Replacements in a minibinder against an Actinoalloteichus DUF4235 family protein

A lone histidine marked the binding site on the target, a DUF4235 family protein from Actinoalloteichus, on a helical surface otherwise rich in glycines and nonpolar side chains. All structures and binding effects described here were predicted by computer, and none was measured.

Target sequence: MDDSEIDMTKLNKLFGLIGIVGGAAAAFGQFRKARKSSDRLELAHALTNLAVTVTGAALFARSLRKDDQE

Starting binder, 91 residues: SELEIIHLLLIIRQIEIIEAEIDRNGPTDEEINQLLFALGQFIFFIGEQLRRNPSRRVRRLKRRAIRILRRIAPRINSPRFRFALRVLERL

That histidine, target His45, lay against the binder's first two helices, while helix 4 covered target Phe15. Every replacement was made in the binder, and each mutant was built on and compared with the baseline, the best design so far.

Isoleucine 17 to phenylalanine, phenylalanine 45 to leucine and valine 87 to leucine were together predicted to leave the binder holding on far less tightly. The original side chains had rested, respectively, on target His45 and Thr48, a patch around target Leu59 and Phe60, and target Phe15. The mutant could not be placed reliably, so no contacts explained the loss.

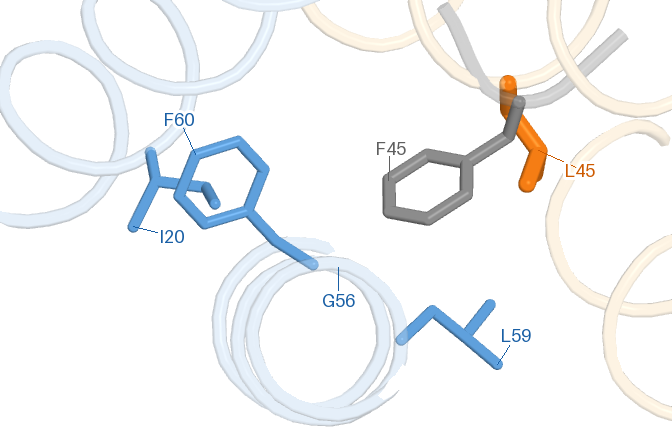
Phenylalanine 45 to leucine, with the old side chain gray, the new one orange, and target Ile20, Gly56, Leu59 and Phe60 blue. Throughout, dashed lines are the polar contacts of just the one model drawn; the text goes by what most predictions agree on, which may be fewer bonds.

In silico, with leucine 3 to alanine, glutamine 34 to glutamate and arginine 52 to phenylalanine, affinity declined. Binder Ala3 only grazed target Leu59, Glu34 left target His45 to hydrogen-bond with target Gln30, and Phe52 found no steady partner. Thinner packing may have been the cost.

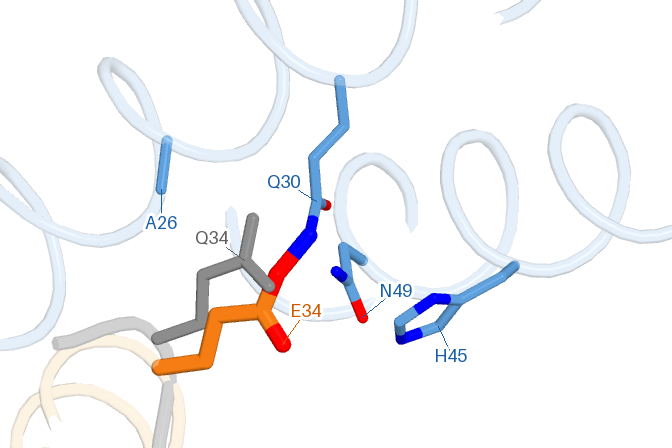
Glutamine 34 to glutamate, near target Gln30, His45 and Asn49.

The glutamate 21 to serine mutant looked like a step backward in the model. On helix 1, the glutamate had lain against target Leu41 and His45 and hydrogen-bonded to the histidine. Serine merely brushed the leucine, apparently too short to reach the ring.

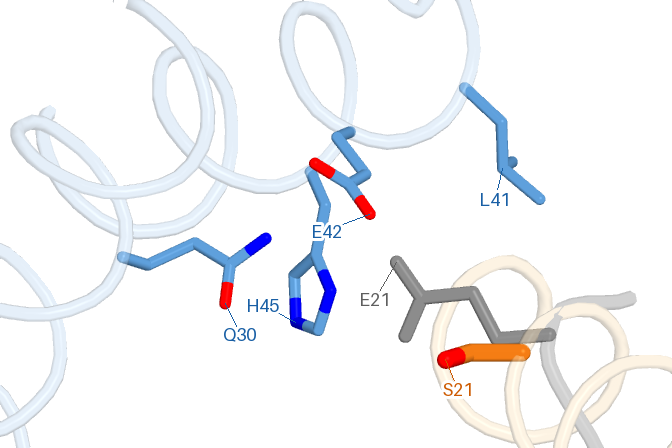
Glutamate 21 to serine, near target Leu41, Glu42 and His45.

Looked at phenylalanine 44 to tyrosine with glutamate 48 to arginine, and the predicted call was enhanced binding. On helix 2, Tyr44 kept the ring's contacts with target Asn12, Lys13, Gly16 and Phe60 and added a hydrogen bond to target Ser63. Binder Arg48 settled against that serine, which the glutamate had hardly reached, and formed a salt bridge with target Asp67. Either could have helped, and both entered the baseline.

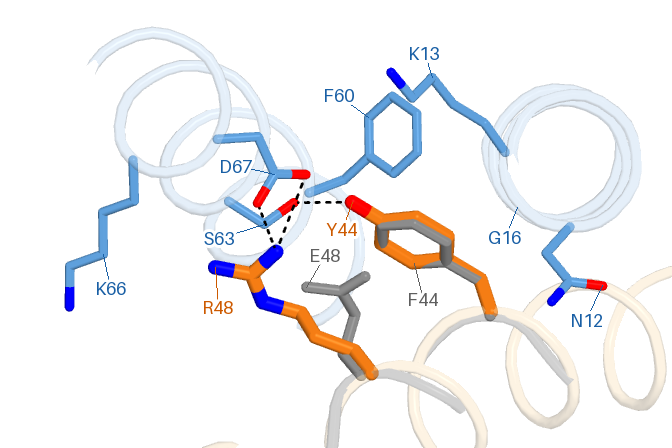
Phenylalanine 44 to tyrosine and glutamate 48 to arginine, near target Phe60, Ser63 and Asp67.

Under glutamine 41 to leucine, computed affinity went down. Leucine still sat on target Gly19 and Ile20 but could not make glutamine's hydrogen bond to the glycine backbone. Glycine leaves the backbone accessible, which probably gave a polar side chain some value here.

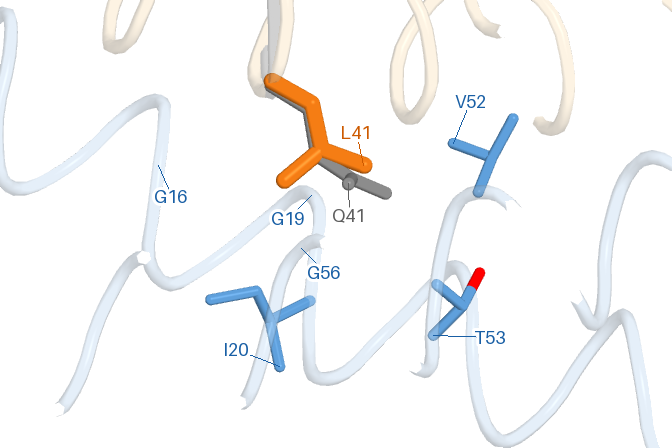
Glutamine 41 to leucine, near target Gly19 and Ile20.

The mutant with leucine 3 to aspartate and phenylalanine 37 to asparagine was predicted to bind far worse. Binder Asp3 traded packing for a salt bridge with target Arg62. Binder Phe37 had spanned target Ile18, Gly19, Gly22, Gly23 and Ala26, whereas asparagine reached only the glycines, with one backbone hydrogen bond. Binder His7 also lost its bonds to the backbone of target Val52 and Gly56. The new polar contacts seemed poor compensation.

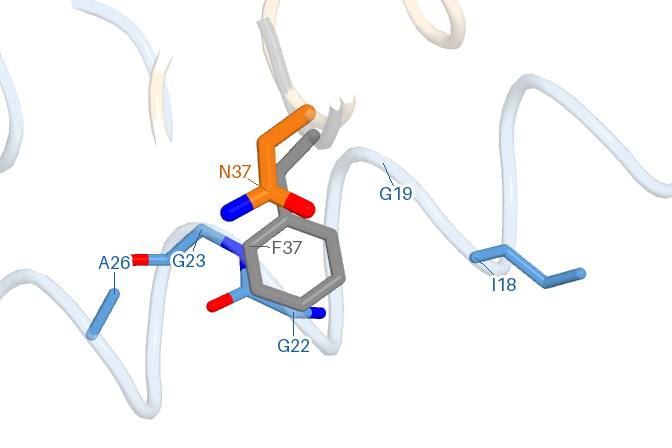
Phenylalanine 37 to asparagine, near target Gly19, Gly22 and Gly23.

Phenylalanine 37 to asparagine with glutamine 41 to leucine was expected to leave the binder less tightly bound. Binder Asn37 bonded to the backbone of target Gly22 but covered less than the ring had, and Leu41 gave up the bond to target Gly19. The leucine had been unfavorable alone, so the asparagine's share was unclear.

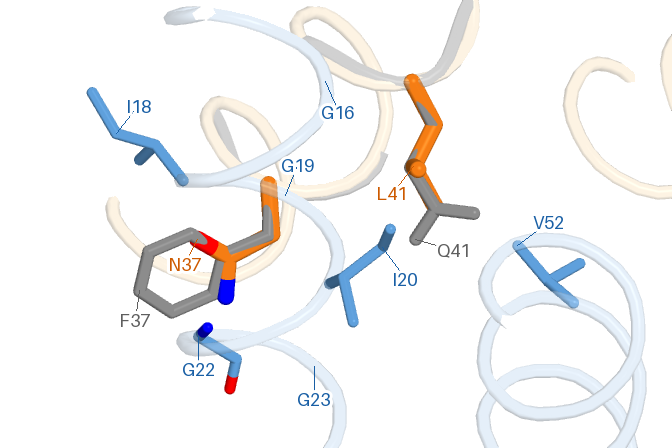
Phenylalanine 37 to asparagine and glutamine 41 to leucine, near target Gly19, Ile20 and Gly22.

In silico, with arginine 13 to glycine, glutamate 21 to arginine and phenylalanine 37 to asparagine, affinity declined steeply. Binder Arg21 gained a salt bridge with target Glu42, but neither it nor binder Gln14 now hydrogen-bonded to target His45. The asparagine again missed target Ile18 and Ala26. Glycine removed only a faint contact with target Thr48, though it may have loosened helix 1.

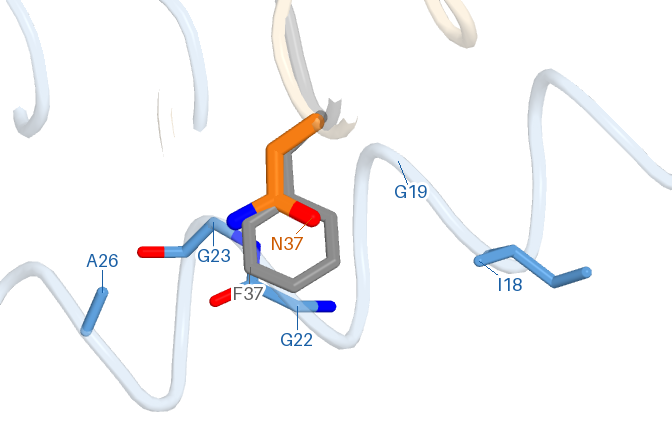
Phenylalanine 37 to asparagine, near target Ile18, Gly22 and Ala26.

The arginine 90 to alanine mutant looked like a wash in the prediction. Neither side chain at this helix 4 position engaged the target steadily, and the baseline kept its arginine.

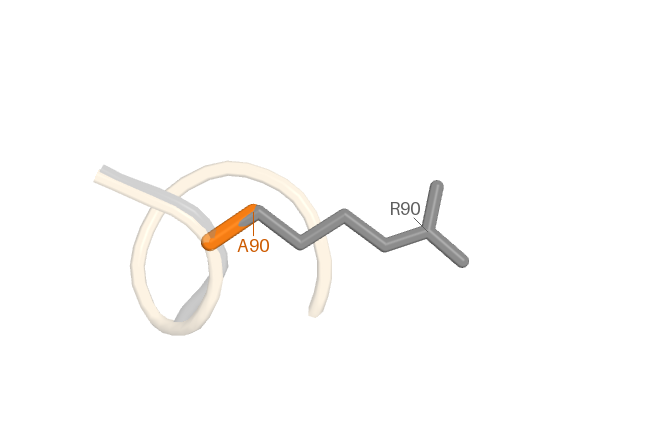
Arginine 90 to alanine, with no target residue close enough to draw.

Looked at leucine 3 to isoleucine, isoleucine 43 to leucine and arginine 48 to threonine, and the predicted call was reduced binding. Binder Ile3 lost target Thr55, Leu43 lost target Asn12, and Thr48 reached neither target Ser63 nor Asp67. A new salt bridge from binder Glu4 to target Arg62 apparently did not make up the difference.

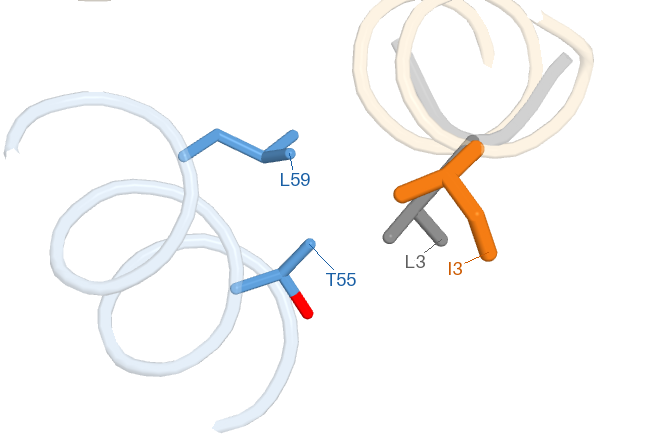
Leucine 3 to isoleucine, near target Thr55 and Leu59.

Under isoleucine 18 to valine and phenylalanine 83 to arginine, modelled affinity went down sharply. The smaller valine scarcely met target His45, and binder Gln14 lost its hydrogen bond there. On helix 4, arginine abandoned the contact with target Phe15. Disturbing two patches at once might explain the size of the drop.

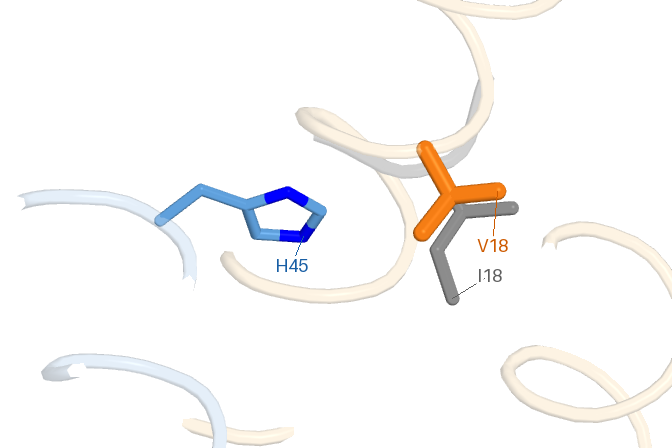
Isoleucine 18 to valine, beside target His45.

The mutant with glutamate 21 to alanine, glycine 40 to arginine and arginine 48 to glutamine bound far worse in the model. Binder Arg40 gained packing on target Phe15 and Ile18, but binder positions 14 and 21 both let go of target His45. Binder Gln48 hydrogen-bonded to target Ser63 yet lacked the charge to pair with target Asp67. The losses presumably outweighed the gains.

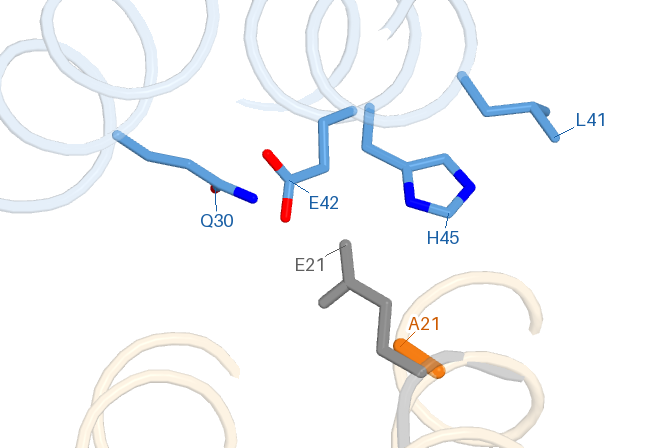
Glutamate 21 to alanine, near target Leu41, Glu42 and His45.

Leucine 10 to glutamine, arginine 48 to isoleucine and leucine 91 to phenylalanine were predicted to loosen binding. Binder Phe91 gained contact with target Asn12, but Gln10 only skimmed target Ala51 and its neighbors. Binder Ile48 forfeited the salt bridge to target Asp67, a plausible contributor.

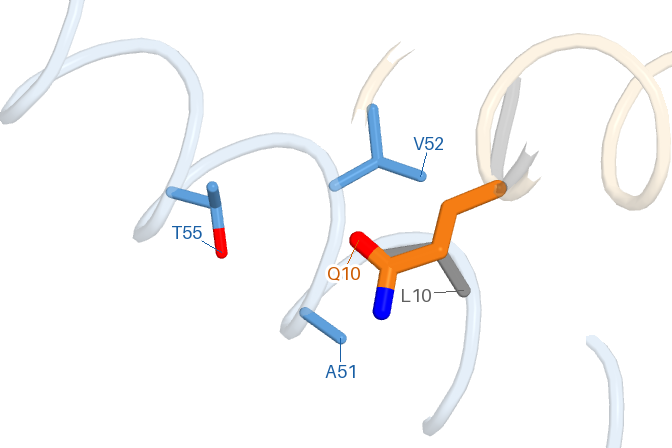
Leucine 10 to glutamine, near target Ala51, Val52 and Thr55.

In silico, the leucine 91 to glutamine mutant's affinity improved over the baseline. At the binder's C-terminus, leucine had made only glancing contact with target Asn12, whereas glutamine hydrogen-bonded to it. An amide likely suited this polar neighbor better, and it joined the baseline.

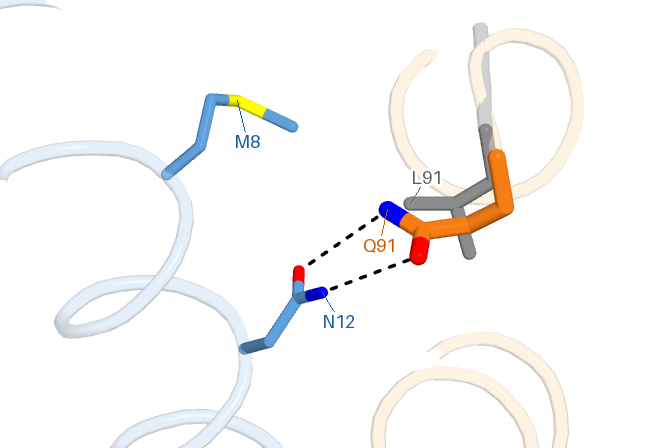
Leucine 91 to glutamine, near target Met8 and Asn12.

Glutamine 14 to leucine with glutamine 41 to leucine looked like a wash in the model. Binder Leu14 exchanged hydrogen bonds to target His45 and Asn49 for packing across target Thr48, Asn49 and Val52. That nonpolar contact may have offset the backbone bond lost at binder position 41. The baseline stayed unchanged.

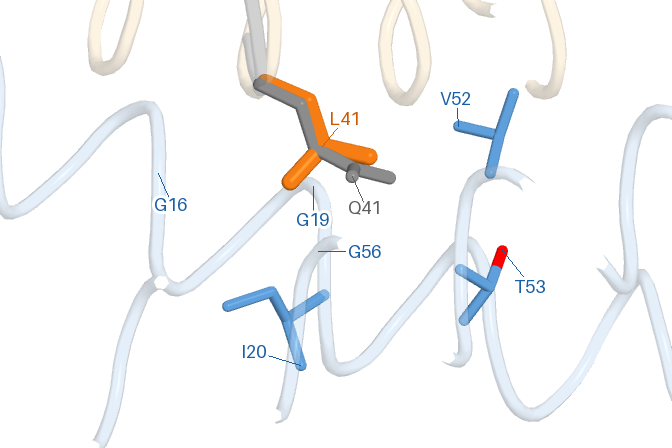
Glutamine 41 to leucine, near target Gly19, Ile20 and Val52.

Looked at glutamate 4 to glycine, arginine 48 to glutamine and alanine 84 to glutamate, and the predicted call was weaker binding. Binder Gly4 nearly lost target Leu59, and Glu84 set a charge against nonpolar target Phe15. Binder Gln48 made no salt bridge, and those that binder Arg52 had by then formed with target Asp67 and Glu70 also vanished. Any of these could have mattered.

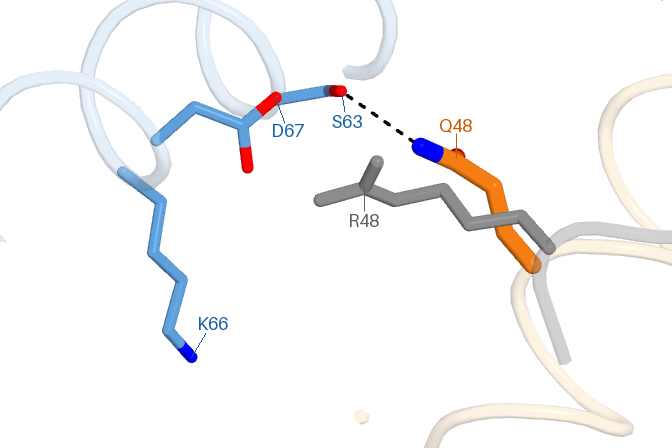
Arginine 48 to glutamine, near target Ser63, Lys66 and Asp67.

Under glutamine 14 to leucine, glutamine 34 to serine and glutamine 41 to leucine, predicted affinity went up. The two leucines had been neutral on this same baseline, which pointed to the serine. Where binder Gln34 had simply leaned on target His45, serine hydrogen-bonded to target His45 and Asn49, seemingly taking over the partners released by binder Leu14. Binder Leu10 also gained packing on target Thr48, Ala51 and Val52. All three replacements were carried forward.

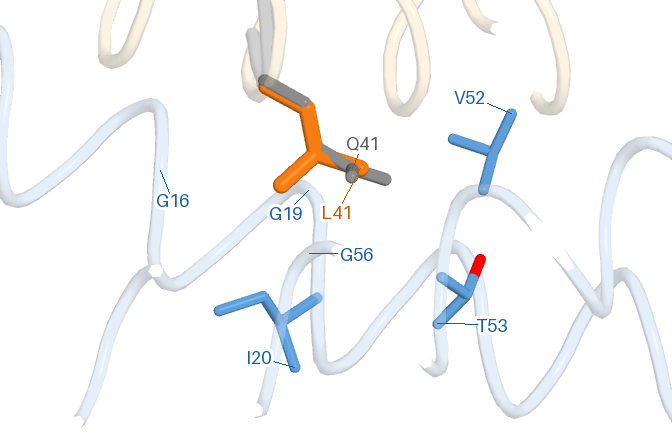
Glutamine 41 to leucine, near target Gly16, Gly19 and Ile20.

The glutamate 30 to asparagine mutant was predicted to bind about as well as the baseline and was not kept. On helix 2, packing on target Gln30 and a salt bridge with target Lys33 faded to light contacts, suggesting that they had contributed little.

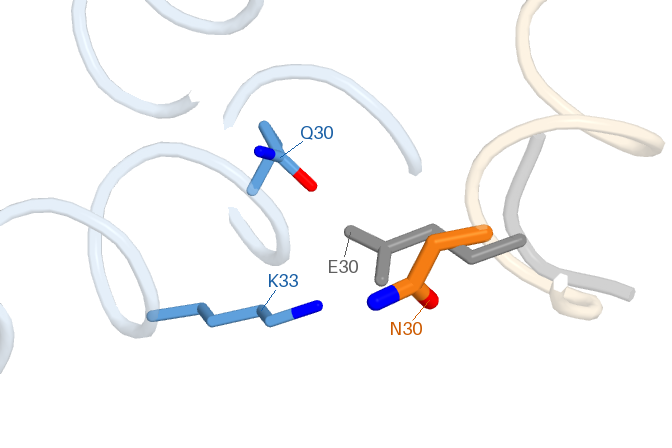
Glutamate 30 to asparagine, near target Gln30 and Lys33.

The best design overall carried Leu14, Ser34, Leu41, Tyr44, Arg48 and Gln91. It was predicted to bind far better than the start, with a confidently modelled interface.

Final binder: SELEIIHLLLIIRLIEIIEAEIDRNGPTDEEINSLLFALGLFIYFIGRQLRRNPSRRVRRLKRRAIRILRRIAPRINSPRFRFALRVLERQ

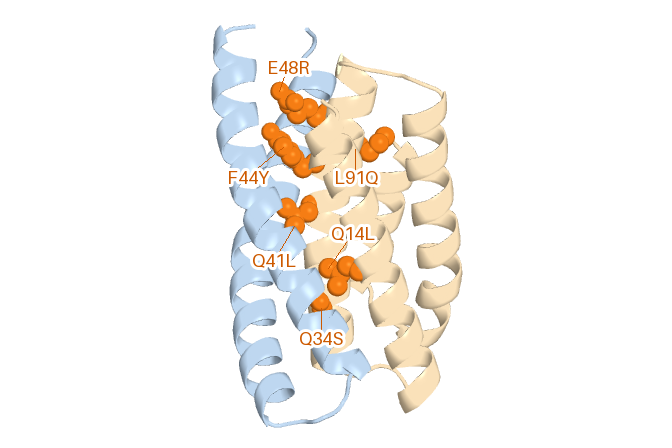
The final complex, with the target pale blue, the binder pale orange and the side chains that differ from the start as orange spheres.

Around target His45, the predictions favored a binder with a long hydrogen-bonding side chain at position 21, as in glutamate, and a small polar Ser34 alongside nonpolar Leu14. Binder Leu41 was acceptable with Leu14 but unfavorable alone. The favored interface also kept binder His7 bonded to the target backbone, aromatic Phe37 across the target's glycines, and nonpolar Ile43, Phe83, Ala84 and Val87 around target Phe15, though none of these was tested singly. At the edges, the predictions preferred binder Tyr44 bonded to target Ser63, positive Arg48 facing target Asp67, and the amide of Gln91 meeting target Asn12. They went against shortening binder Glu21, and against combinations that removed binder Phe37 or Arg48 or put charge beside target Phe15, even when new polar contacts appeared.